User: The target is an RHS Repeat family protein from Pseudomonas: MIQGIKRIVAIEGEPSPNCPSSNSTFTYDDQGLLTSKRDNNGNLTTYQYNARGLETSRTEAAGTPQARTITTDWHPSLFLPVQVSEPGRITRYQYDAEGRKTGETVTTR

The starting minibinder is: GIWRVRYIDNGVEKELTIKATPEEDRKMQSLYKELEEVTDKLGSEMGPDEFKKENDEIMDKVEEVYDESLKNQ

Predicted complex (target, then binder):
Amino acid sequence: MIQGIKRIVAIEGEPSPNCPSSNSTFTYDDQGLLTSKRDNNGNLTTYQYNARGLETSRTEAAGTPQARTITTDWHPSLFLPVQVSEPGRITRYQYDAEGRKTGETVTTR
Amino acid sequence: GIWRVRYIDNGVEKELTIKATPEEDRKMQSLYKELEEVTDKLGSEMGPDEFKKENDEIMDKVEEVYDESLKNQ
């Protein structure tokens, strides 16, 4: 049996009396990571990644005046954010050698 | 209901059309929600290797529902 990596690019479900339609589309880069998602309401989110495959940027409501971009800086070796930047807010996290969170600071603008 | 799922398999885009019974509709709705949750967790709670595995498993389950739907036709 050949197990290929399969990636869903669109799901379209007809509405029913008890359920709204289920319509989403997705795009991927050559490494199979999600680069965009359009949800059931038509909202577009786009994504960027660093060389480790960790999300460094997500833009919600992309292509509209309401677009908001969230960026993440990652711990050099652990799957832990060290800084998350949002419109008007930067959150920084501190960790001990075991990866336990020891602090969190928020800077608003 | 009728579901259309397009996906990339080994670089080739393919499509399944599922003529779902009410039970199969519920399965597809659950899988749709699972996919949304997995994509929301990528980059915050889920690394790239786990994302690829979960995404592939969701598609495997979609294919199972498709196979089931063919038995009802």
């Amino acid at each position: 049996m050949i197990q290929g990596i399969k990636r869903i690019v669109a799901i379209e479900g007809e509405p029913s009396p008890n359920c709204p339609s289920s319509n989403s589309t997705f795009t991927y880069d050559d490494q199979g990571l999600l680069t965009s998602k359009r949800d059931n309401n038509g909202n577009l989110t786009t994504y960027q990644y660093n060389a480790r495959g960790l999300e460094t940027s997500r833009t919600e409501a992309a292509g509209t005046p309401q677009a908001r971009t969230i960026t993440t800086d990652w711990h050099p070796s652990l799957f832990l954010p060290v800084q998350v930047s949002e419109p008007g807010r930067i959150t920084r996290y501190q960790y001990d050698a075991e990866g336990r969170k020891t602090g969190e600071t928020v800077t608003t603008r | 209901g009728i579901w259309r799922v397009r996906y990339i398999d080994n670089g080739v885009e393919k499509e399944l059309t599922i003529k779902a019974t009410p039970e199969e509709d519920r399965k597809m709705q659950s899988l749709y929600k699972e996919l949304e949750e997995v994509t929301d967790k990528l980059g915050s709670e889920m690394g790239p290797d786990e994302f690829k595995k979960e995404n592939d498993e969701i598609m495997d389950k979609v294919e199972e529902v498709y196979d089931e739907s063919l038995k009802n036709q």

How does it sit?

Model: Its first strand pairs with the target's backbone from Arg7 to Glu14. Its first helix covers target Ile11, Ser24 and Phe26, and its second lies against target Lys6, Ile8 and Tyr28. All structures and outcomes here are computed, with no experimental confirmation.

User: What do p.Ile2Leu, p.Thr39Met and p.Lys52Leu do to the binder?

Model: They are predicted to strengthen binding. Met39 trades a hydrogen bond to target Lys37 for contact with Tyr28, still touching Phe26 and Leu34. Leu52 rests on target Gly32 instead of bonding to Gln31, while Leu2 behaves like isoleucine. Better nonpolar packing may explain the gain. This variant becomes the template, the base for further edits until something improves on it.

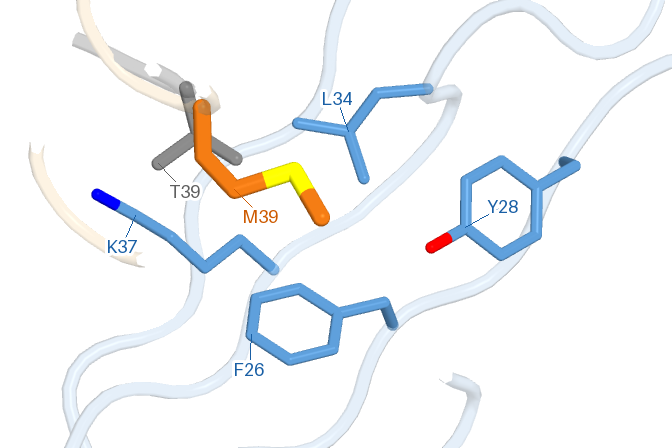
Here p.Thr39Met appears with the old side chain gray, the new orange, and target Phe26, Tyr28, Leu34 and Lys37 blue. Throughout, dashed lines are the polar contacts of just the one model drawn; the text goes by what most predictions agree on, which may be fewer bonds.

User: And p.Gln29Lys, p.Ser44Thr and p.Asp56Ser?

Model: Predicted affinity is about the same. Lys29 reaches target Cys19, Thr44 meets target Glu55, and Ser56 adds backbone pairing with target Lys6, without net benefit. The template stays.

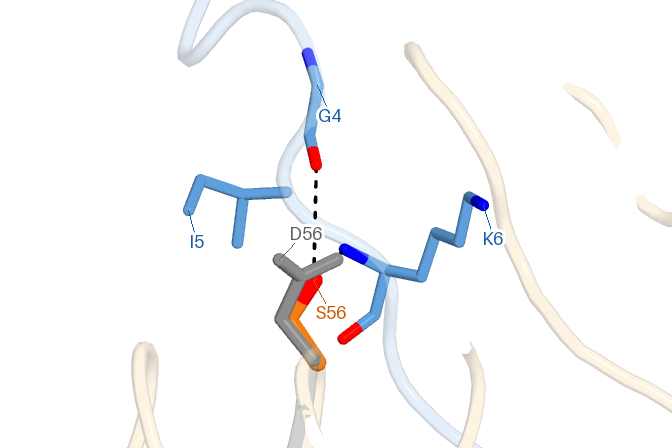
The edit p.Asp56Ser is shown beside target Gly4, Ile5 and Lys6.

User: What about p.Ser44Thr, p.Leu52Lys and p.Asp56Ser?

Model: The set is computed to be roughly neutral. Lys52 regains its bond to target Gln31 and Ser56 bonds to target Gly4 and Lys6, but binder Met39 leaves target Tyr28.

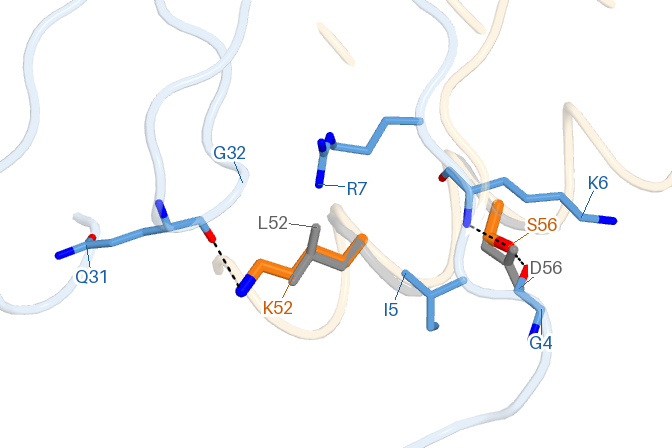
Target Ile5, Lys6, Gln31 and Gly32 accompany p.Asp56Ser and p.Leu52Lys.

User: How do p.Trp3Ser, p.Arg4Tyr and p.Gly43Arg fare?

Model: They are predicted to weaken binding greatly, and the binder cannot be placed reliably. Serine probably cannot replace tryptophan's broad contact with target Ile11, Gly13 and Ser22, and arginine may disturb glycine's backbone bond to target Glu55.

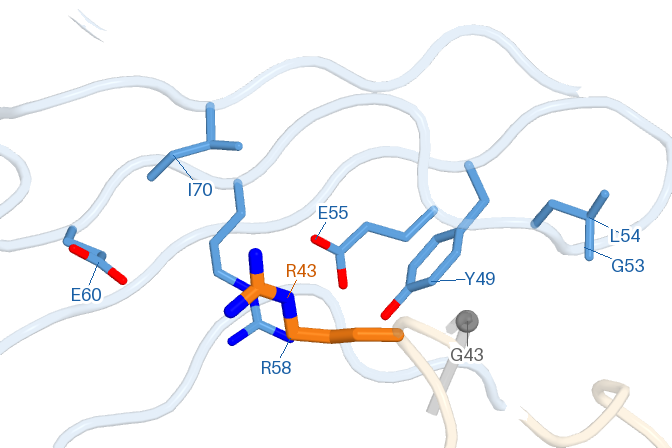
Overlaid on the template's pose, p.Gly43Arg appears near target Tyr49, Glu55 and Arg58.

User: And p.Trp3Thr, p.Arg6Lys and p.Leu42Tyr?

Model: Predicted affinity is far lower. Thr3 only grazes the surface tryptophan covered, and Tyr42 keeps target Tyr49 but loses Leu33 and Leu34. A salt bridge from Lys6 to target Glu12 apparently cannot compensate.

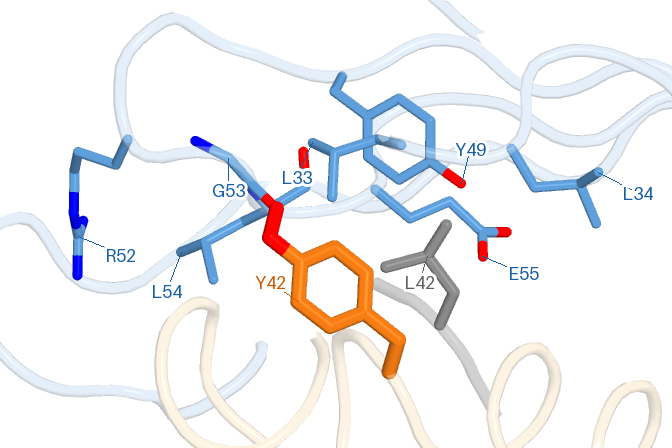
Target Leu33, Leu34 and Tyr49 are drawn around p.Leu42Tyr.

User: What of p.Ile8Trp, p.Leu35Ile and p.Glu36Asp?

Model: Expected binding hardly changes. Trp8 preserves backbone pairing with target Arg7. Ile35 loses target Phe26, while the shorter Asp36 loses target Ser24 but keeps the salt bridge to Lys37.

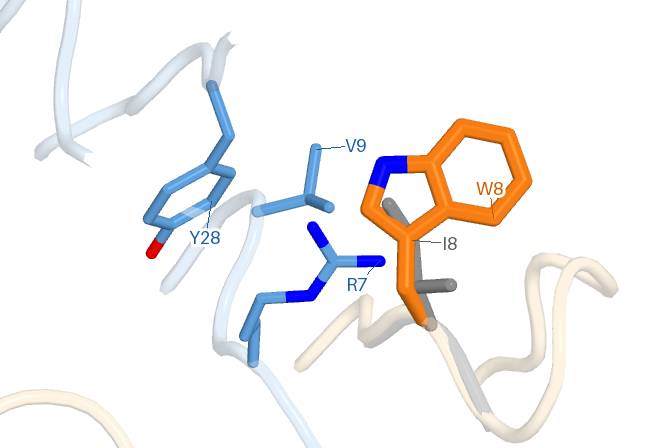
This view shows p.Ile8Trp with target Arg7, Val9 and Tyr28.

User: How about p.Met28Ile, p.Met39Ile and p.Gly43Tyr?

Model: This variant is expected to be a weaker binder. Branched Ile39 falls short of target Tyr28, and Tyr43 lies against target Glu55 and Arg58 without glycine's backbone bond. Ile28 makes no lasting contact.

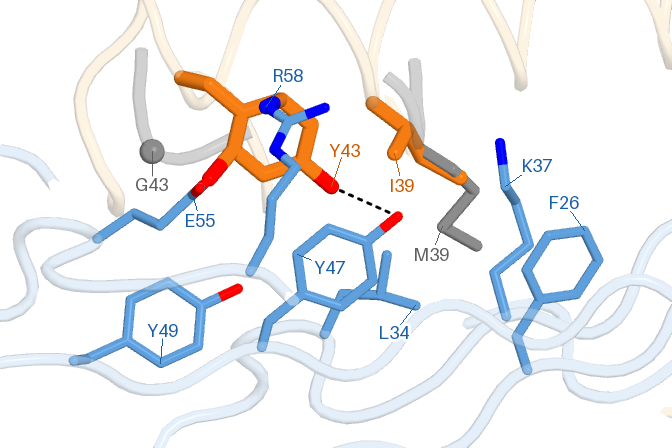
The edits p.Met39Ile and p.Gly43Tyr appear with target Phe26, Leu34, Glu55 and Arg58.

User: And p.Gly1Tyr, p.Arg6Trp and p.Ile8Tyr?

Model: They are computed to be strongly unfavorable. Strand pairing survives, Tyr1 gains target Ser16 and Pro17, and Trp6 gains target Glu12, though Tyr8 loses packing against target Arg7. The contacts do not explain so large a drop.

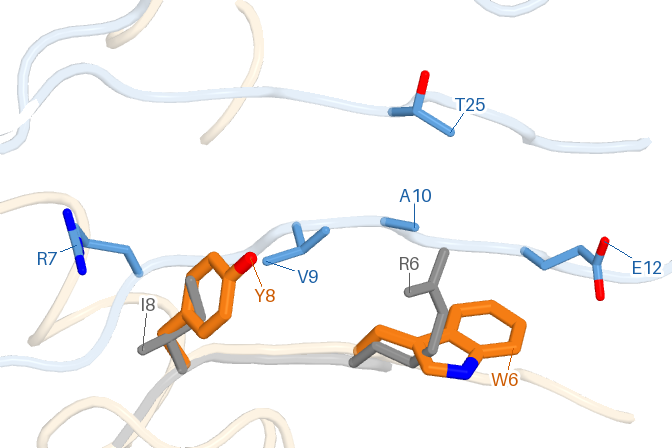
Target Arg7, Val9, Ala10 and Glu12 accompany p.Arg6Trp and p.Ile8Tyr.

User: What happens with p.Tyr32Lys, p.Met39Glu and p.Leu52Lys?

Model: Predicted affinity is lower. Lys32 retains tyrosine's partners, and Lys52 shifts from target Gly32 to Ile5. Glu39 bonds to target Tyr28 but brings charge against nonpolar Phe26 and Leu34, a plausible cost.

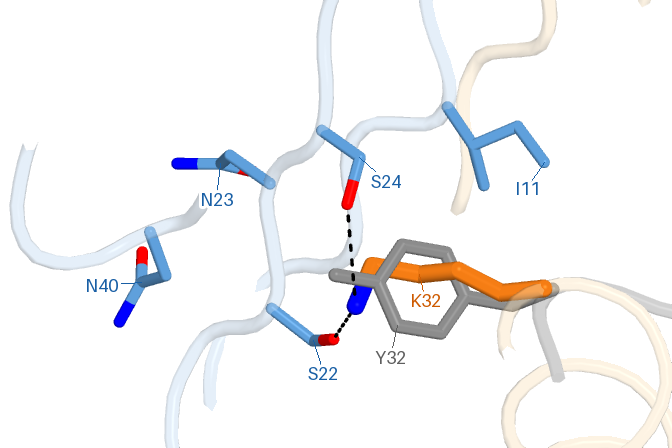
The edit p.Tyr32Lys is shown with target Ile11, Ser22, Asn23 and Ser24.

User: And with p.Asn10Asp, p.Asp40Thr and p.Phe51Tyr?

Model: These are predicted to weaken binding. Thr40 gives up the salt bridge to target Lys37. Tyr51 loses phenylalanine's packing against target Tyr28 and Leu33, perhaps because its hydroxyl fits poorly. Asp10 has no steady partner.

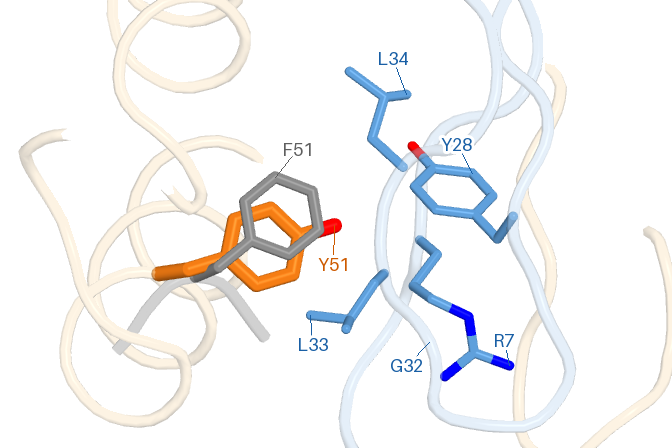
Target Tyr28, Gly32 and Leu33 are drawn around p.Phe51Tyr.

User: What about p.Tyr32Phe, p.Ser44Tyr and p.Glu45Arg?

Model: Modelled affinity stays about level. Lacking a hydroxyl, Phe32 loses the bond to target Ser24 and keeps only Ile11. Tyr44 may compensate by engaging target Glu55 and Trp74, while Arg45 stays unengaged.

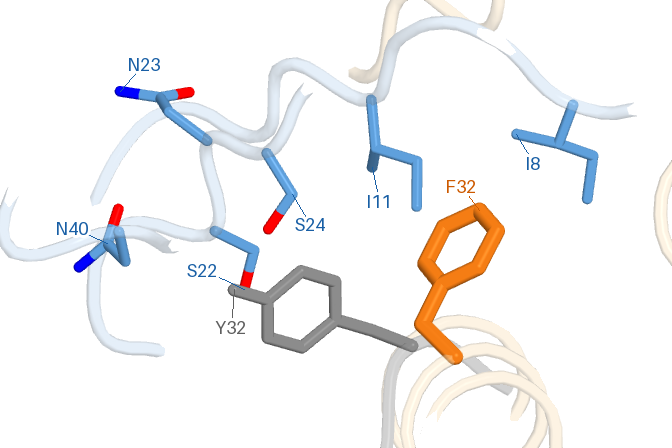
This view shows p.Tyr32Phe with target Ile11, Ser22 and Ser24.

User: How do p.Trp3Thr, p.Ser44Ala and p.Phe51Tyr fare?

Model: A weaker binder is expected. Thr3 loses target Ile11 and Ser22, and Tyr51 again only brushes target Tyr28. Position 44 makes little contact either way, so lost aromatic packing is the likelier cause.

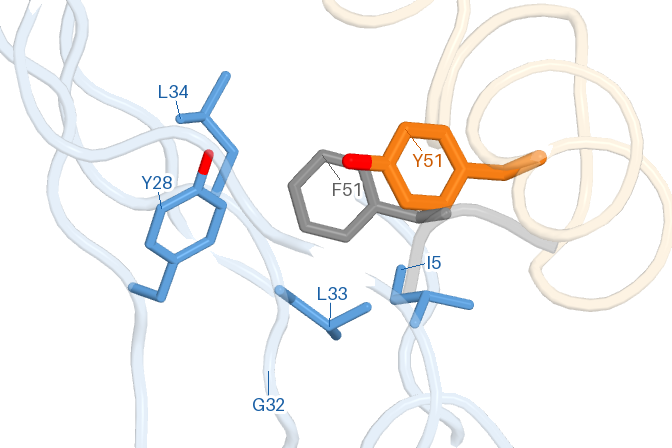
The edit p.Phe51Tyr appears beside target Tyr28, Leu33 and Leu34.

User: And p.Asp9Glu, p.Glu45Gln and p.Glu63Arg?

Model: Predicted affinity is essentially unchanged. Glu9 still touches target Lys6, and Gln45 remains peripheral. Arg63 loses the salt bridge to that lysine, suggesting the bridge is dispensable.

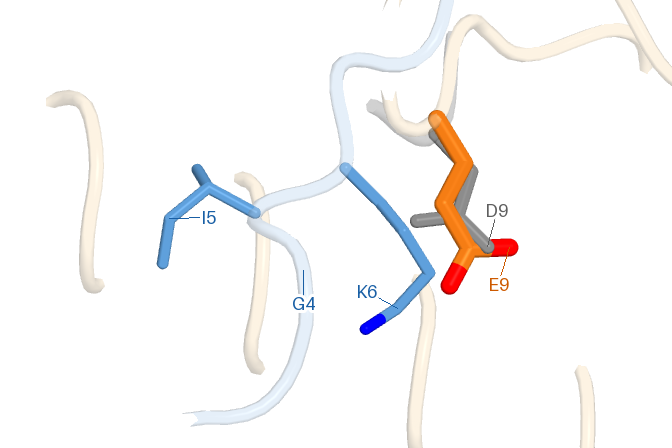
Target Gly4, Ile5 and Lys6 accompany p.Asp9Glu.

User: What of p.Ile8Trp, p.Asn10Leu and p.Asn55Glu?

Model: The combination is computed to be unfavorable. Glu55 keeps asparagine's hydrogen bonds and adds a salt bridge to target Arg7, but neighbors on its helix lose contacts with target Gly32, Lys6 and Ile8. Since Trp8 is tolerated in an earlier variant and Leu10 is peripheral, the longer glutamate may be displacing that helix.

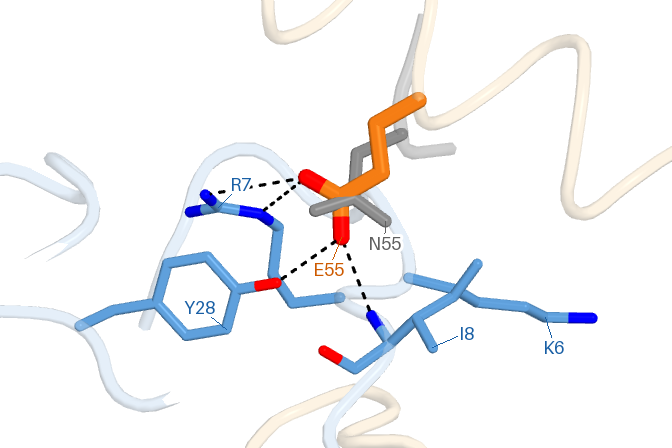
This view shows p.Asn55Glu with target Lys6, Arg7, Ile8 and Tyr28.

User: How about p.Leu42Gly, p.Ser44Thr and p.Asp56Ser?

Model: Predicted affinity is higher, and this variant becomes the template. Gly42 gives up leucine's packing against target Leu33, Leu34 and Tyr49, while Thr44 settles on target Glu55 and Trp74, and Ser56 pairs with the backbone of target Lys6. Earlier variants carrying Thr44 and Ser56 show no gain, so glycine may let the loop sit better, though no variant isolates it.

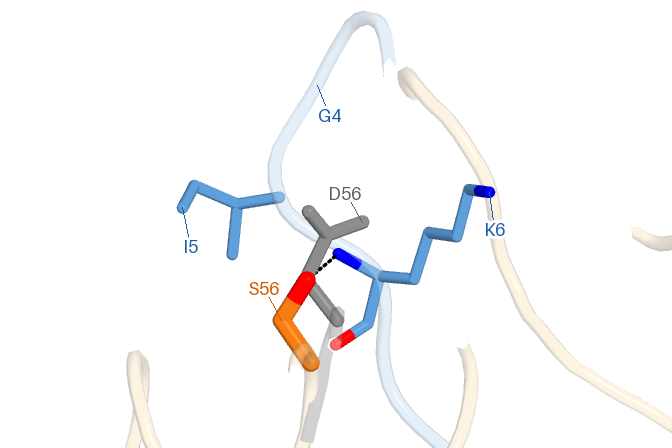
Target Gly4, Ile5 and Lys6 are drawn around p.Asp56Ser.

User: And p.Ile8Gln, p.Asn55Phe and p.Asp60Met?

Model: They are predicted to weaken binding sharply. Phe55 cannot make asparagine's hydrogen bonds to target Tyr28 and the Ile8 backbone, and its bulk may dislodge binder Phe51 and Leu52, which lose contacts. Met60 forfeits a salt bridge to target Lys6, while Gln8 keeps strand pairing.

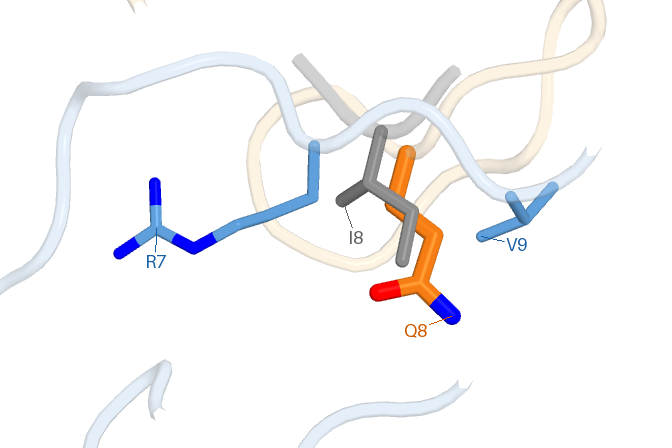
The edit p.Ile8Gln appears beside target Arg7 and Val9.

User: What happens with p.Leu2Asn, p.Trp3Tyr and p.Met59Pro?

Model: A comparable binder is expected. Asn2 still pairs with target Glu14, Tyr3 keeps only target Gly13, and Pro59 adds target Arg7. New contacts elsewhere may offset the losses.

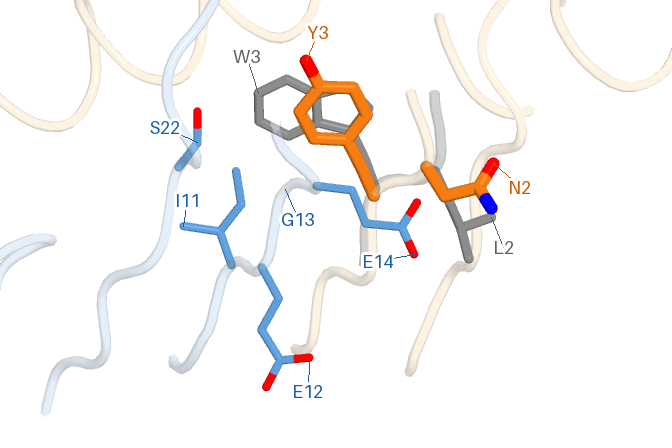
Target Ile11, Gly13, Glu14 and Ser22 accompany p.Trp3Tyr and p.Leu2Asn.

User: And with p.Asp25Leu, p.Gln29Lys and p.Leu52Lys?

Model: Computed affinity scarcely moves. Lys29 trades packing against target Cys19 for hydrogen bonds to Pro20 and Ser22, and Lys52 similarly swaps target Gly32 for Gln31. Leu25 has no lasting contact.

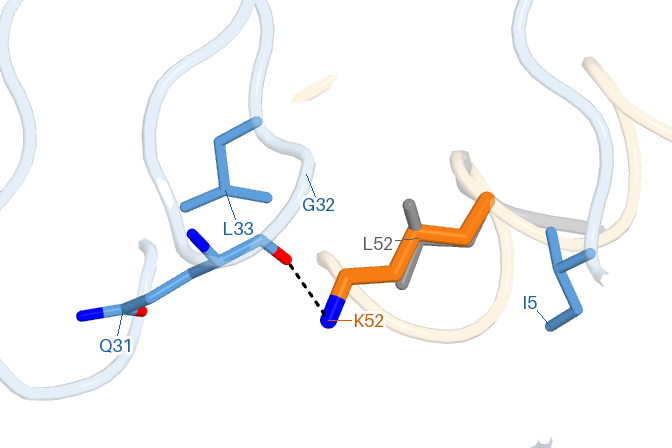
This view shows p.Leu52Lys with target Ile5, Gln31, Gly32 and Leu33.

User: Which design comes out best?

Model: The template carrying p.Ile2Leu, p.Thr39Met, p.Leu42Gly, p.Ser44Thr, p.Lys52Leu and p.Asp56Ser, whose predicted affinity is far higher than the starting design's: GLWRVRYIDNGVEKELTIKATPEEDRKMQSLYKELEEVMDKGGTEMGPDEFLKENSEIMDKVEEVYDESLKNQ

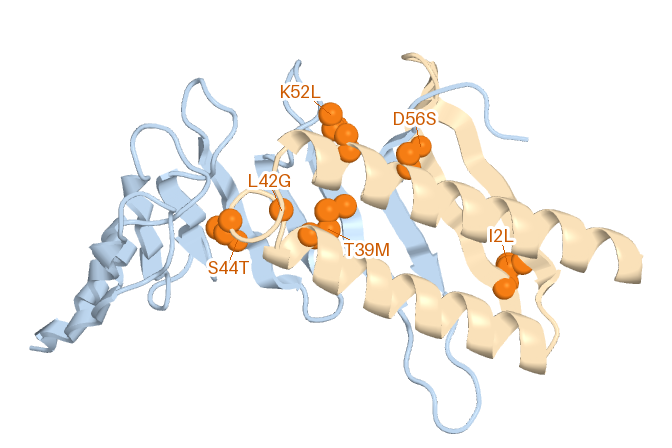
The whole complex shows the target pale blue, the binder pale orange, and side chains changed from the start as orange spheres.

User: What does this target want from a binder?

Model: Because the edits come in groups, individual preferences are inferences. The predictions favor a strand paired along target Arg7 to Glu14, with an aromatic at binder position 3. They favor flexible, nonpolar Met39 against target Phe26 and Leu34, Phe51 against target Tyr28 and Leu33, and compact, polar Asn55 bonding to target Ile8 and Tyr28. Gly42, Gly43 and Thr44 suit the loop beside target Glu55, and small Ser56 suits the backbone of target Lys6. Binder positions 2, 29, 45, 52 and 63 appear more forgiving.

The predictions disfavor variants with small polar residues at binder position 3, isoleucine or glutamate at 39, bulk at 43, tyrosine at 42 or 51, larger residues at 55, or aromatics together at 1, 6 and 8.